The target was a SpoVT-AbrB domain-containing protein from a marine sediment metagenome.

Target sequence: MRPQDPDDLNKIATGALRSMELSGYDYPIRKLRRSGDVCCVTLPLQVRGFLELRGGDWLTFGSTRWSGVVAFVKVTADQYECIAADGRKDFRKLARKVQGKKGGVRVSVPPAIREILSAKVGDFLMFGLGPRASMITIAAIKGGGDSAGSRRTG

Starting nanobody, numbered sequentially along the chain: QVQLVESGGGLVQAGGSLRLSCAASGSITGILLMGWYRQAPGKQRELVATILILDLISYADSVKGRFTISRDNAKNTVYLQMNSLKPEDTAVYYCRHYVSVGSGSVDYWGQGTQVTVSS

Predicted starting complex, target first:
């Protein structure tokens, strides 16, 4: 059953994150956070395992036929270079190198993708398995912000 | 073990239209990029139109608005509809599939089909 009320969705996402902290289970929901001039999200363990992510890998993002749902797939560093060799800015704008840090693996989310998601800092991204092999879907769940944007972000 | 076969090229007057087809023999999974490139005499091969993974479509600036790339997944075929053709479009057109296979990648190219646009 999918919640329909934005406030209910935000409470579920917040509760899922708190439950992960308390129980150690890795739920596929992550908060979108500011990192300098970009917005980043940590990849759930299930997503990293499903994609078999390695150092130097990239994620390339794209829209889906479902409103508000985007997808991404992994490309290796060699595959990224081969595709990017055509000099196409469109691909480069939608591809992001994963960053390994203590505490996890994260990726910035391209501005065009955040527009499709209607996602901003403080919102949550819910990860799912796509219909194709090695495809991950994401959808945004609104964070618990005040009306008219009174909540400070960043 | 995949072979790409282009068809639909030929001679056409300026302002005319052609539709190129590229059929893949065999089953292909893991396609990262598919599309069309062209090479005119004395020039380097250049991108014309591609469909990347997640259906990101890209066109060369010189063909935007005139050419349309599409695919038919049931027939394992990619198309290039070329409208408002100009003499500058004269080239050999090649179909490409760049495919992830196991831990590596394979780059398949068709044999090419000649497109000649007369003034």

All structures and binding outcomes below are predictions, untested by experiment.

## Candidate 1: position 58

Asparagine was put in place of Ser58, a CDR2 residue that grazed the target's Arg88 and Asp90. Versus the starting baseline, the candidate was predicted to bind far worse. No reliable pose emerged to explain the loss.

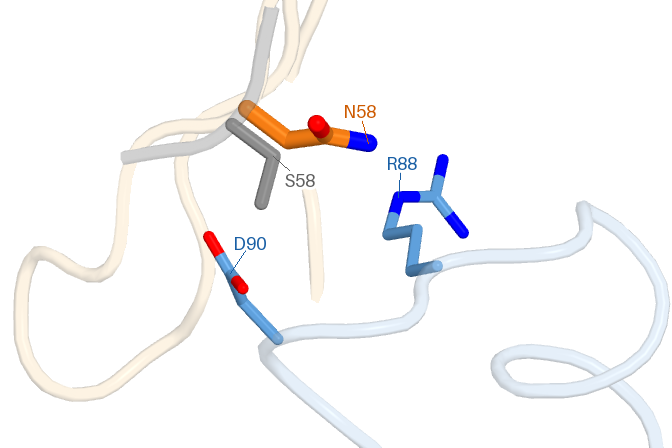
Asparagine in place of Ser58 near Arg88 and Asp90, with the old side chain gray, the new one orange and target residues blue. These views use one predicted model apiece and draw its polar contacts as dashes; some don't hold up in repeat predictions, and the text doesn't count them.

## Candidate 2: positions 30 and 52

Asparagine replaced Gly30 in CDR1, which had no stable partner, and aspartate replaced Leu52 in CDR2, which rested on the target's Ile83 and Phe91. The predicted result was a gain, and the pair became the baseline. Asn30 brushed the target's Ala133, while Asp52 formed a salt bridge with its Arg88. Charge pairing may have outweighed the lost hydrophobic contact, although neither substitution was tested alone.

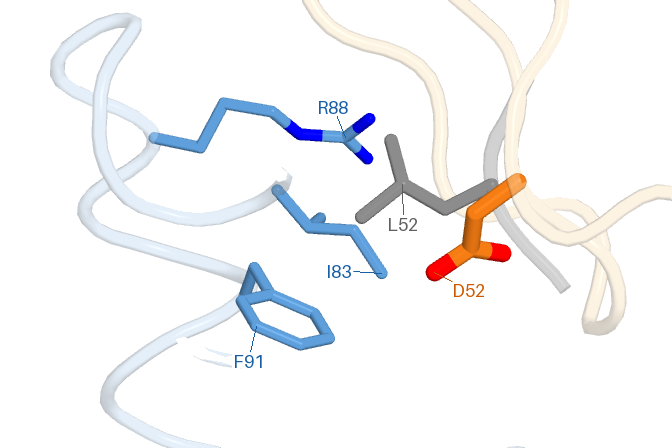
Aspartate in place of Leu52, with target residues Ile83, Arg88 and Phe91.

## Candidate 3: positions 54 and 103

Phenylalanine was put in place of Leu54 in CDR2, and arginine in place of Ser103 in CDR3. The leucine lay against the target's Phe61, Gly62, Ala71, Val73 and Met135; the serine made no lasting contact. Predicted binding improved, and both were carried forward. Phe54 covered the same largely nonpolar patch and also reached Phe72. Arg103 formed a salt bridge with the target's Asp57 and a hydrogen bond to its Glu52 backbone, despite the nearby positive charges of Arg54 and Lys74. Either addition could have supplied the gain.

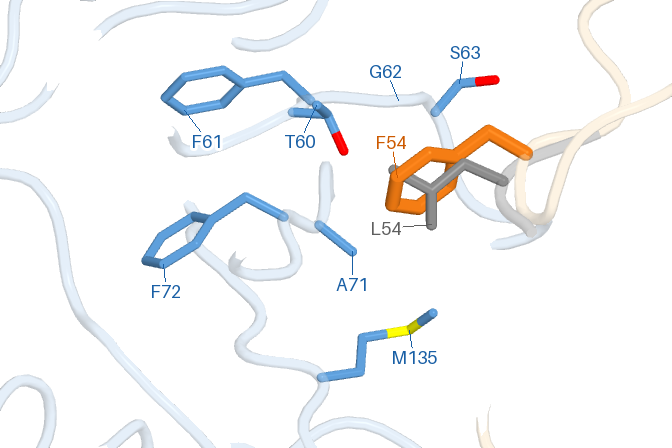
Phenylalanine in place of Leu54, with target residues including Phe61, Ala71, Phe72 and Met135.

## Candidate 4: position 105

Methionine replaced Ser105, a CDR3 residue hydrogen-bonded to the target's Gln79. The modelled interaction suffered greatly. Met105 leaned on the target's Cys82 but lost that bond, and the binder's Tyr98 also parted from Gln79, suggesting that a small hydroxyl suited this site better.

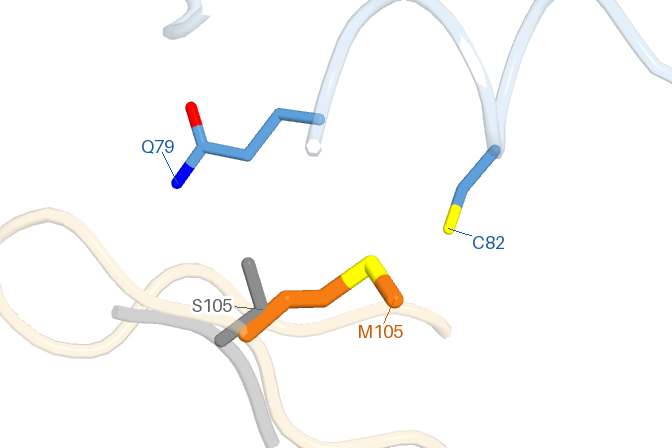
Methionine in place of Ser105, with target residues Gln79 and Cys82.

## Candidate 5: positions 30 and 54

Histidine replaced Asn30, which skimmed the target's Ala133 and Ser134, and tyrosine replaced Phe54 on the nonpolar patch. Versus the baseline, the candidate was predicted to bind worse. His30 settled against Ala133. Tyr54 hydrogen-bonded to the target backbone at Thr60 and Val73 but gave up packing on Phe72, Val73 and Met135, possibly a poor exchange. The binder's Arg103 also lost its backbone hydrogen bond.

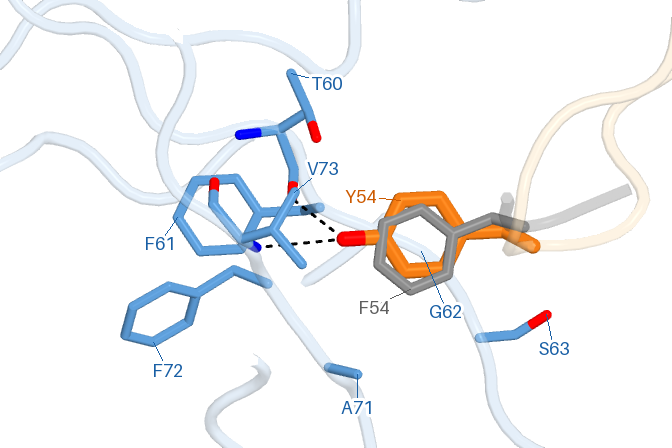
Tyrosine in place of Phe54, with target residues including Thr60, Phe61, Phe72 and Val73.

## Candidate 6: position 58

Asparagine was again put in place of Ser58, which now rested against the target's Arg88. The computed result was a gain, establishing a new baseline. Asn58 hydrogen-bonded to the target backbone at Asp86 and Gly87, and the binder's Thr50 switched its hydrogen bond from Arg88 to the Asp86 backbone. Asn30 also gained a bond to the target's Ser134. Given the opposite outcome in candidate 1, the amide probably depended on a setting created by the intervening substitutions.

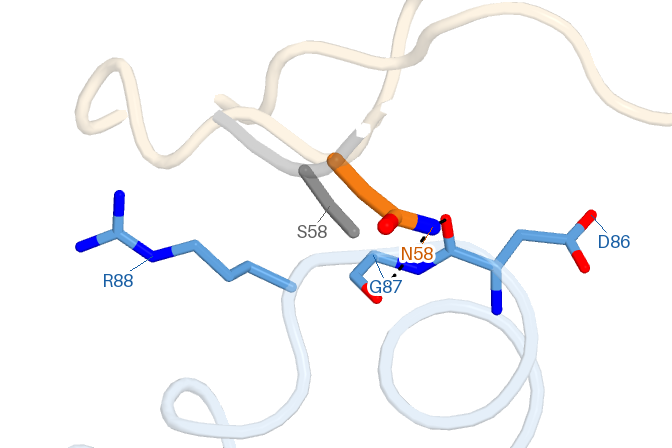
Asparagine in place of Ser58, with target residues Asp86, Gly87 and Arg88.

## Candidate 7: positions 53 and 54

Proline replaced Ile53, which packed against the target's Val73 and Met135, and leucine returned in place of Phe54 on the adjoining patch. Predicted binding worsened. Pro53 made only glancing contacts and Leu54 fell short of the target's Phe72, so reduced hydrophobic coverage was a likely cause.

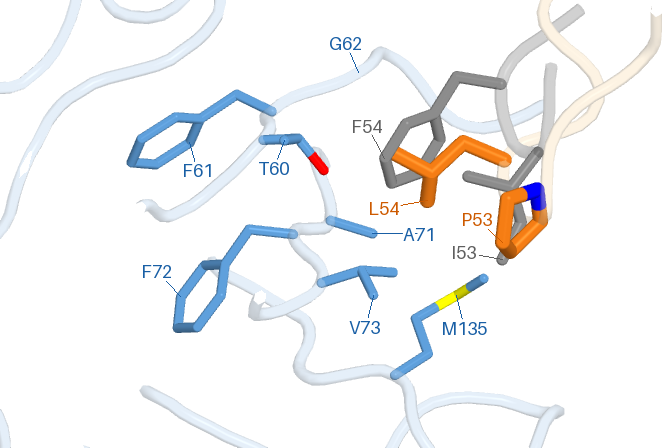
Leucine in place of Phe54 and proline in place of Ile53, with target residues including Phe72, Val73 and Met135.

## Candidate 8: position 30

Lysine replaced Asn30, the hydrogen-bond partner of the target's Ser134. The modelled interaction was essentially unaffected, and the baseline stood. Lys30 lay against Ser134 and bonded to the target's Lys74 backbone, apparently trading one polar contact for a comparable one.

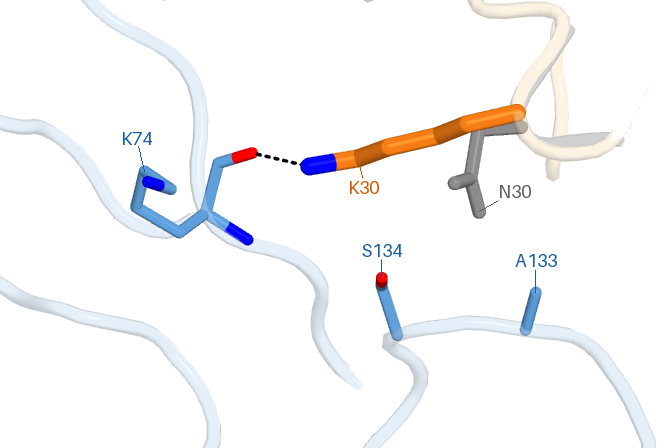
Lysine in place of Asn30, with target residues Lys74, Ala133 and Ser134.

## Candidate 9: position 32

Tyrosine was put in place of Leu32, a CDR1 residue nestled against the target's Val75, Gln79 and Ile83. Versus the baseline, the candidate was predicted to bind far worse. Tyr32 reached the target's Val73 and Phe91 and hydrogen-bonded to Thr60, but left Gln79. The binder's Asn30 and Thr50 lost their hydrogen bonds, suggesting that the larger ring disturbed the surrounding fit.

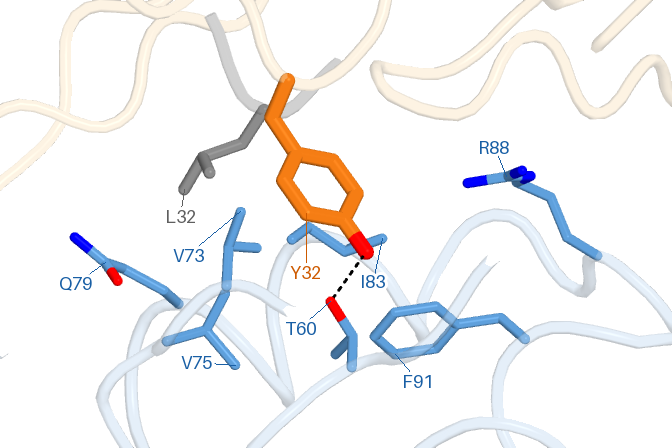
Tyrosine in place of Leu32, with target residues including Thr60, Val75, Gln79, Ile83 and Phe91.

## Candidate 10: positions 32 and 50

Methionine replaced Leu32 at the same site, and phenylalanine replaced Thr50, the CDR2 residue bonded to the target's Asp86 backbone. The predicted result was a large loss, with no dependable pose. Phenylalanine lacks threonine's hydroxyl, but its effect could not be separated from that of methionine.

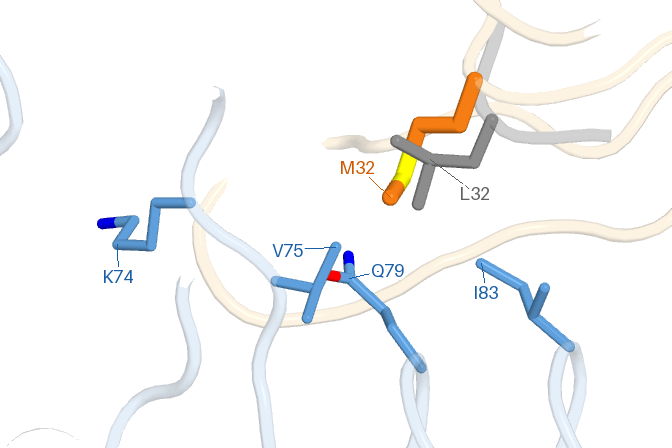
Methionine in place of Leu32, with target residues Lys74, Val75, Gln79 and Ile83.

## Candidate 11: positions 56 and 96

Phenylalanine replaced Leu56 in CDR2, which lay along the target's Arg88, and asparagine replaced Arg96 in CDR3, which formed a salt bridge with its Asp86. Predicted binding worsened sharply. The complex could not be modelled with confidence; removal of the charge pair was one plausible cause.

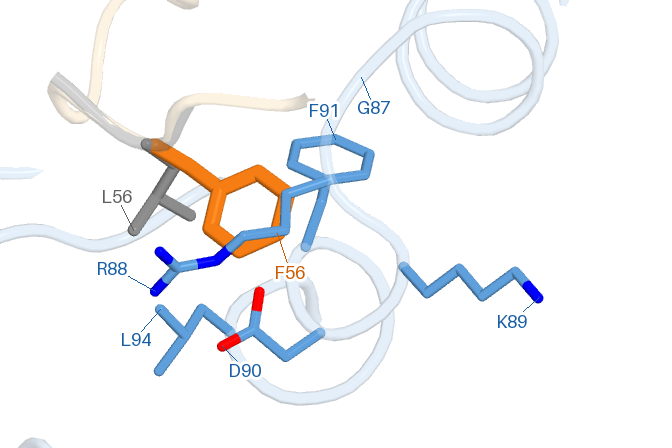
Phenylalanine in place of Leu56, overlaid on the baseline pose, with target residues including Arg88, Asp90, Phe91 and Leu94.

## Candidate 12: positions 57 and 103

Glutamine replaced Ile57 in CDR2, which grazed the target's Arg88, and phenylalanine replaced Arg103, the partner of its Asp57 and Glu52. The modelled interaction suffered. Gln57 remained marginal, while Phe103 rested on the target's Glu52 and Arg54 without a salt bridge or hydrogen bond. The ring was probably a poor match for this charged surface.

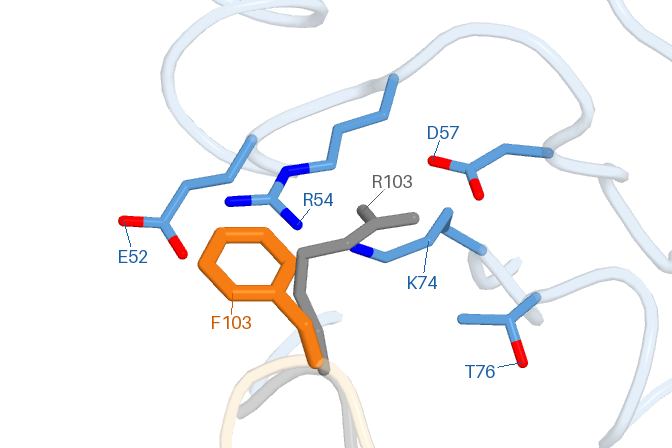
Phenylalanine in place of Arg103, with target residues including Glu52, Arg54 and Asp57.

## Candidate 13: position 96

Alanine alone was put in place of Arg96, the salt-bridge partner of the target's Asp86. Versus the baseline, the candidate was predicted to bind far worse, and it adopted no reliable pose. This isolated the arginine's importance and suggested that its removal could also account for candidate 11.

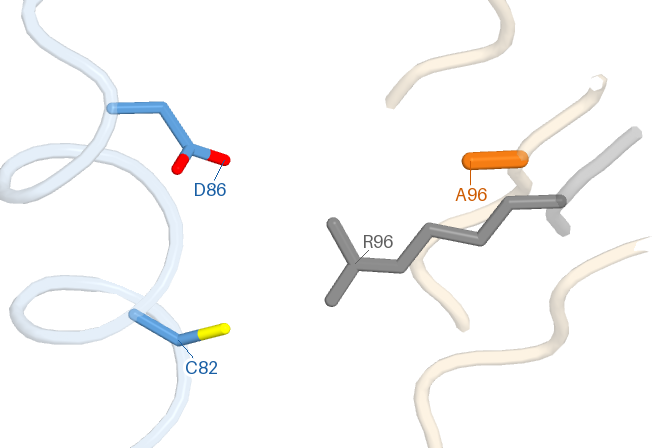
Alanine in place of Arg96, with target residues Cys82 and Asp86.

## Candidate 14: positions 102 and 104

In CDR3, threonine replaced Gly102, which brushed the target's Lys74, and arginine replaced Gly104, whose backbone bonded to its Gln79. The computed result was approximate parity, and neither was retained. Both contacts persisted, presumably because neither required a particular side chain.

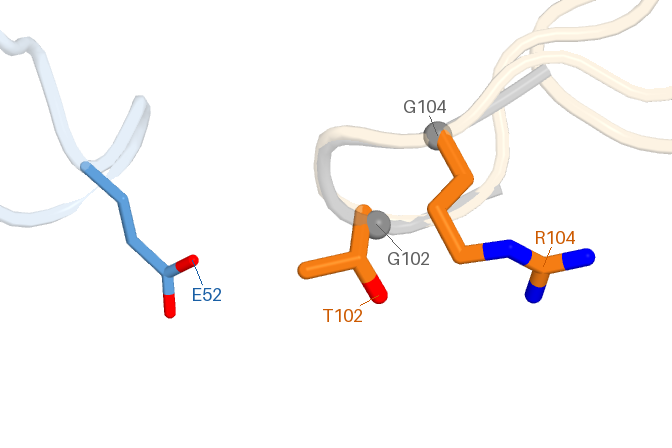
Arginine in place of Gly104 and threonine in place of Gly102, with target residue Glu52.

## Candidate 15: positions 50 and 54

Isoleucine replaced Thr50, which bonded to the target's Asp86 backbone, and tyrosine replaced Phe54 on the nonpolar patch. Predicted binding worsened. Ile50 lost the hydrogen bond, and Tyr54 again exchanged packing on the target's Phe72 and Val73 for backbone bonds. Either change may have been responsible.

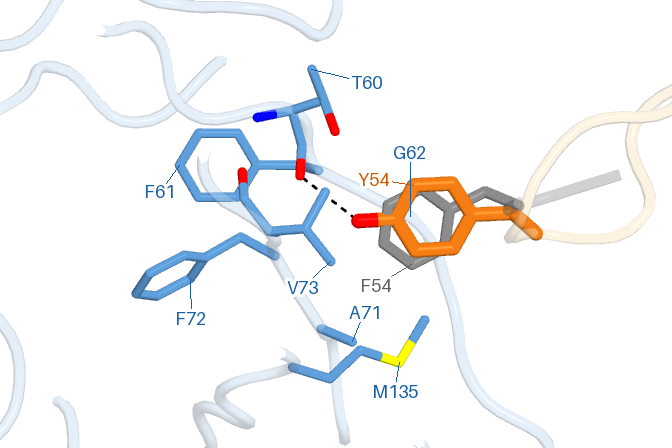
Tyrosine in place of Phe54, with target residues including Thr60, Phe72, Val73 and Met135.

## Candidate 16: positions 53 and 103

Proline replaced Ile53, which sat against the target's Val73 and Met135, and serine returned in place of Arg103, which paired with its Asp57. The modelled interaction suffered. Pro53 made a backbone hydrogen bond to the target's Arg132, and Ser103 merely skimmed its Thr76, which probably did not offset the lost packing and salt bridge.

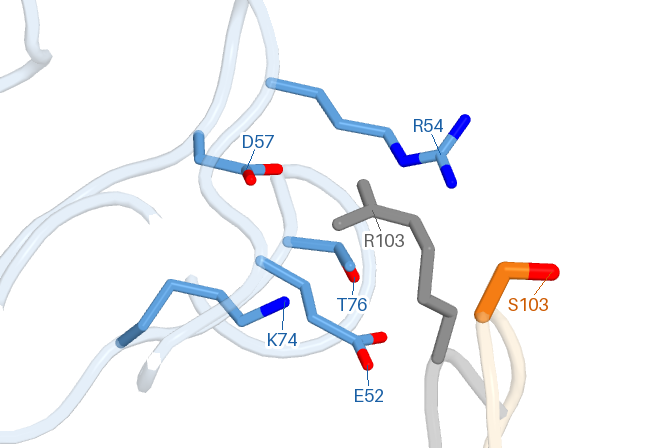
Serine in place of Arg103, with target residues including Glu52, Asp57 and Thr76.

## The resulting design

Candidate 6 was the best overall, carrying Asn30, Asp52, Phe54, Asn58 and Arg103. Its interface was confidently modelled, and it was predicted to bind far better than the starting nanobody.

Final sequence: QVQLVESGGGLVQAGGSLRLSCAASGSITNILLMGWYRQAPGKQRELVATIDIFDLINYADSVKGRFTISRDNAKNTVYLQMNSLKPEDTAVYYCRHYVSVGRGSVDYWGQGTQVTVSS

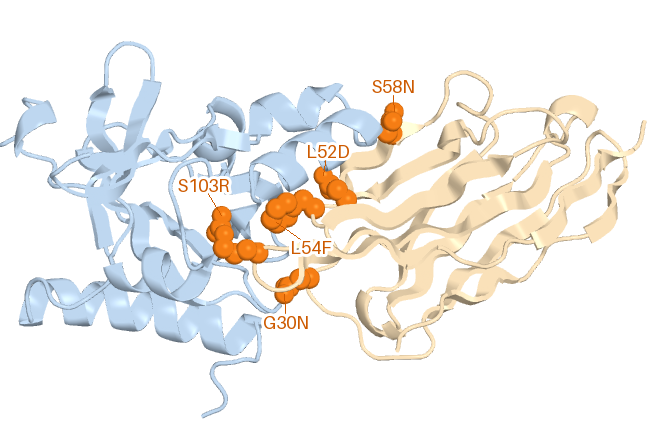
The final complex, with the target pale blue, the binder pale orange and the substituted side chains as orange spheres.

The predictions favored a polar network around the target's Asp86: arginine at binder position 96, supported by the framework's Tyr37 and by Thr50 and Asn58, the last helpful only in the later background. At the target's Gln79 they favored a small hydroxyl at binder position 105, alongside Ser100 and Tyr98, with leucine at 32 covering the target's Val75 and Ile83.

Evidence from paired substitutions favored isoleucine at 53 and phenylalanine at 54 on the target's nonpolar strands, and arginine at 103 facing its Asp57. Asp52's role was uncertain, since its salt bridge was not among the final contacts. Position 30 tolerated lysine, and 102 and 104 jointly accepted larger residues.

The predictions most clearly disfavored removing Arg96 or introducing tyrosine at 32 or methionine at 105. Proline at 53, tyrosine at 54, nonpolar residues at 50 and loss of Arg103 also accompanied weaker predicted binding, though always alongside another substitution.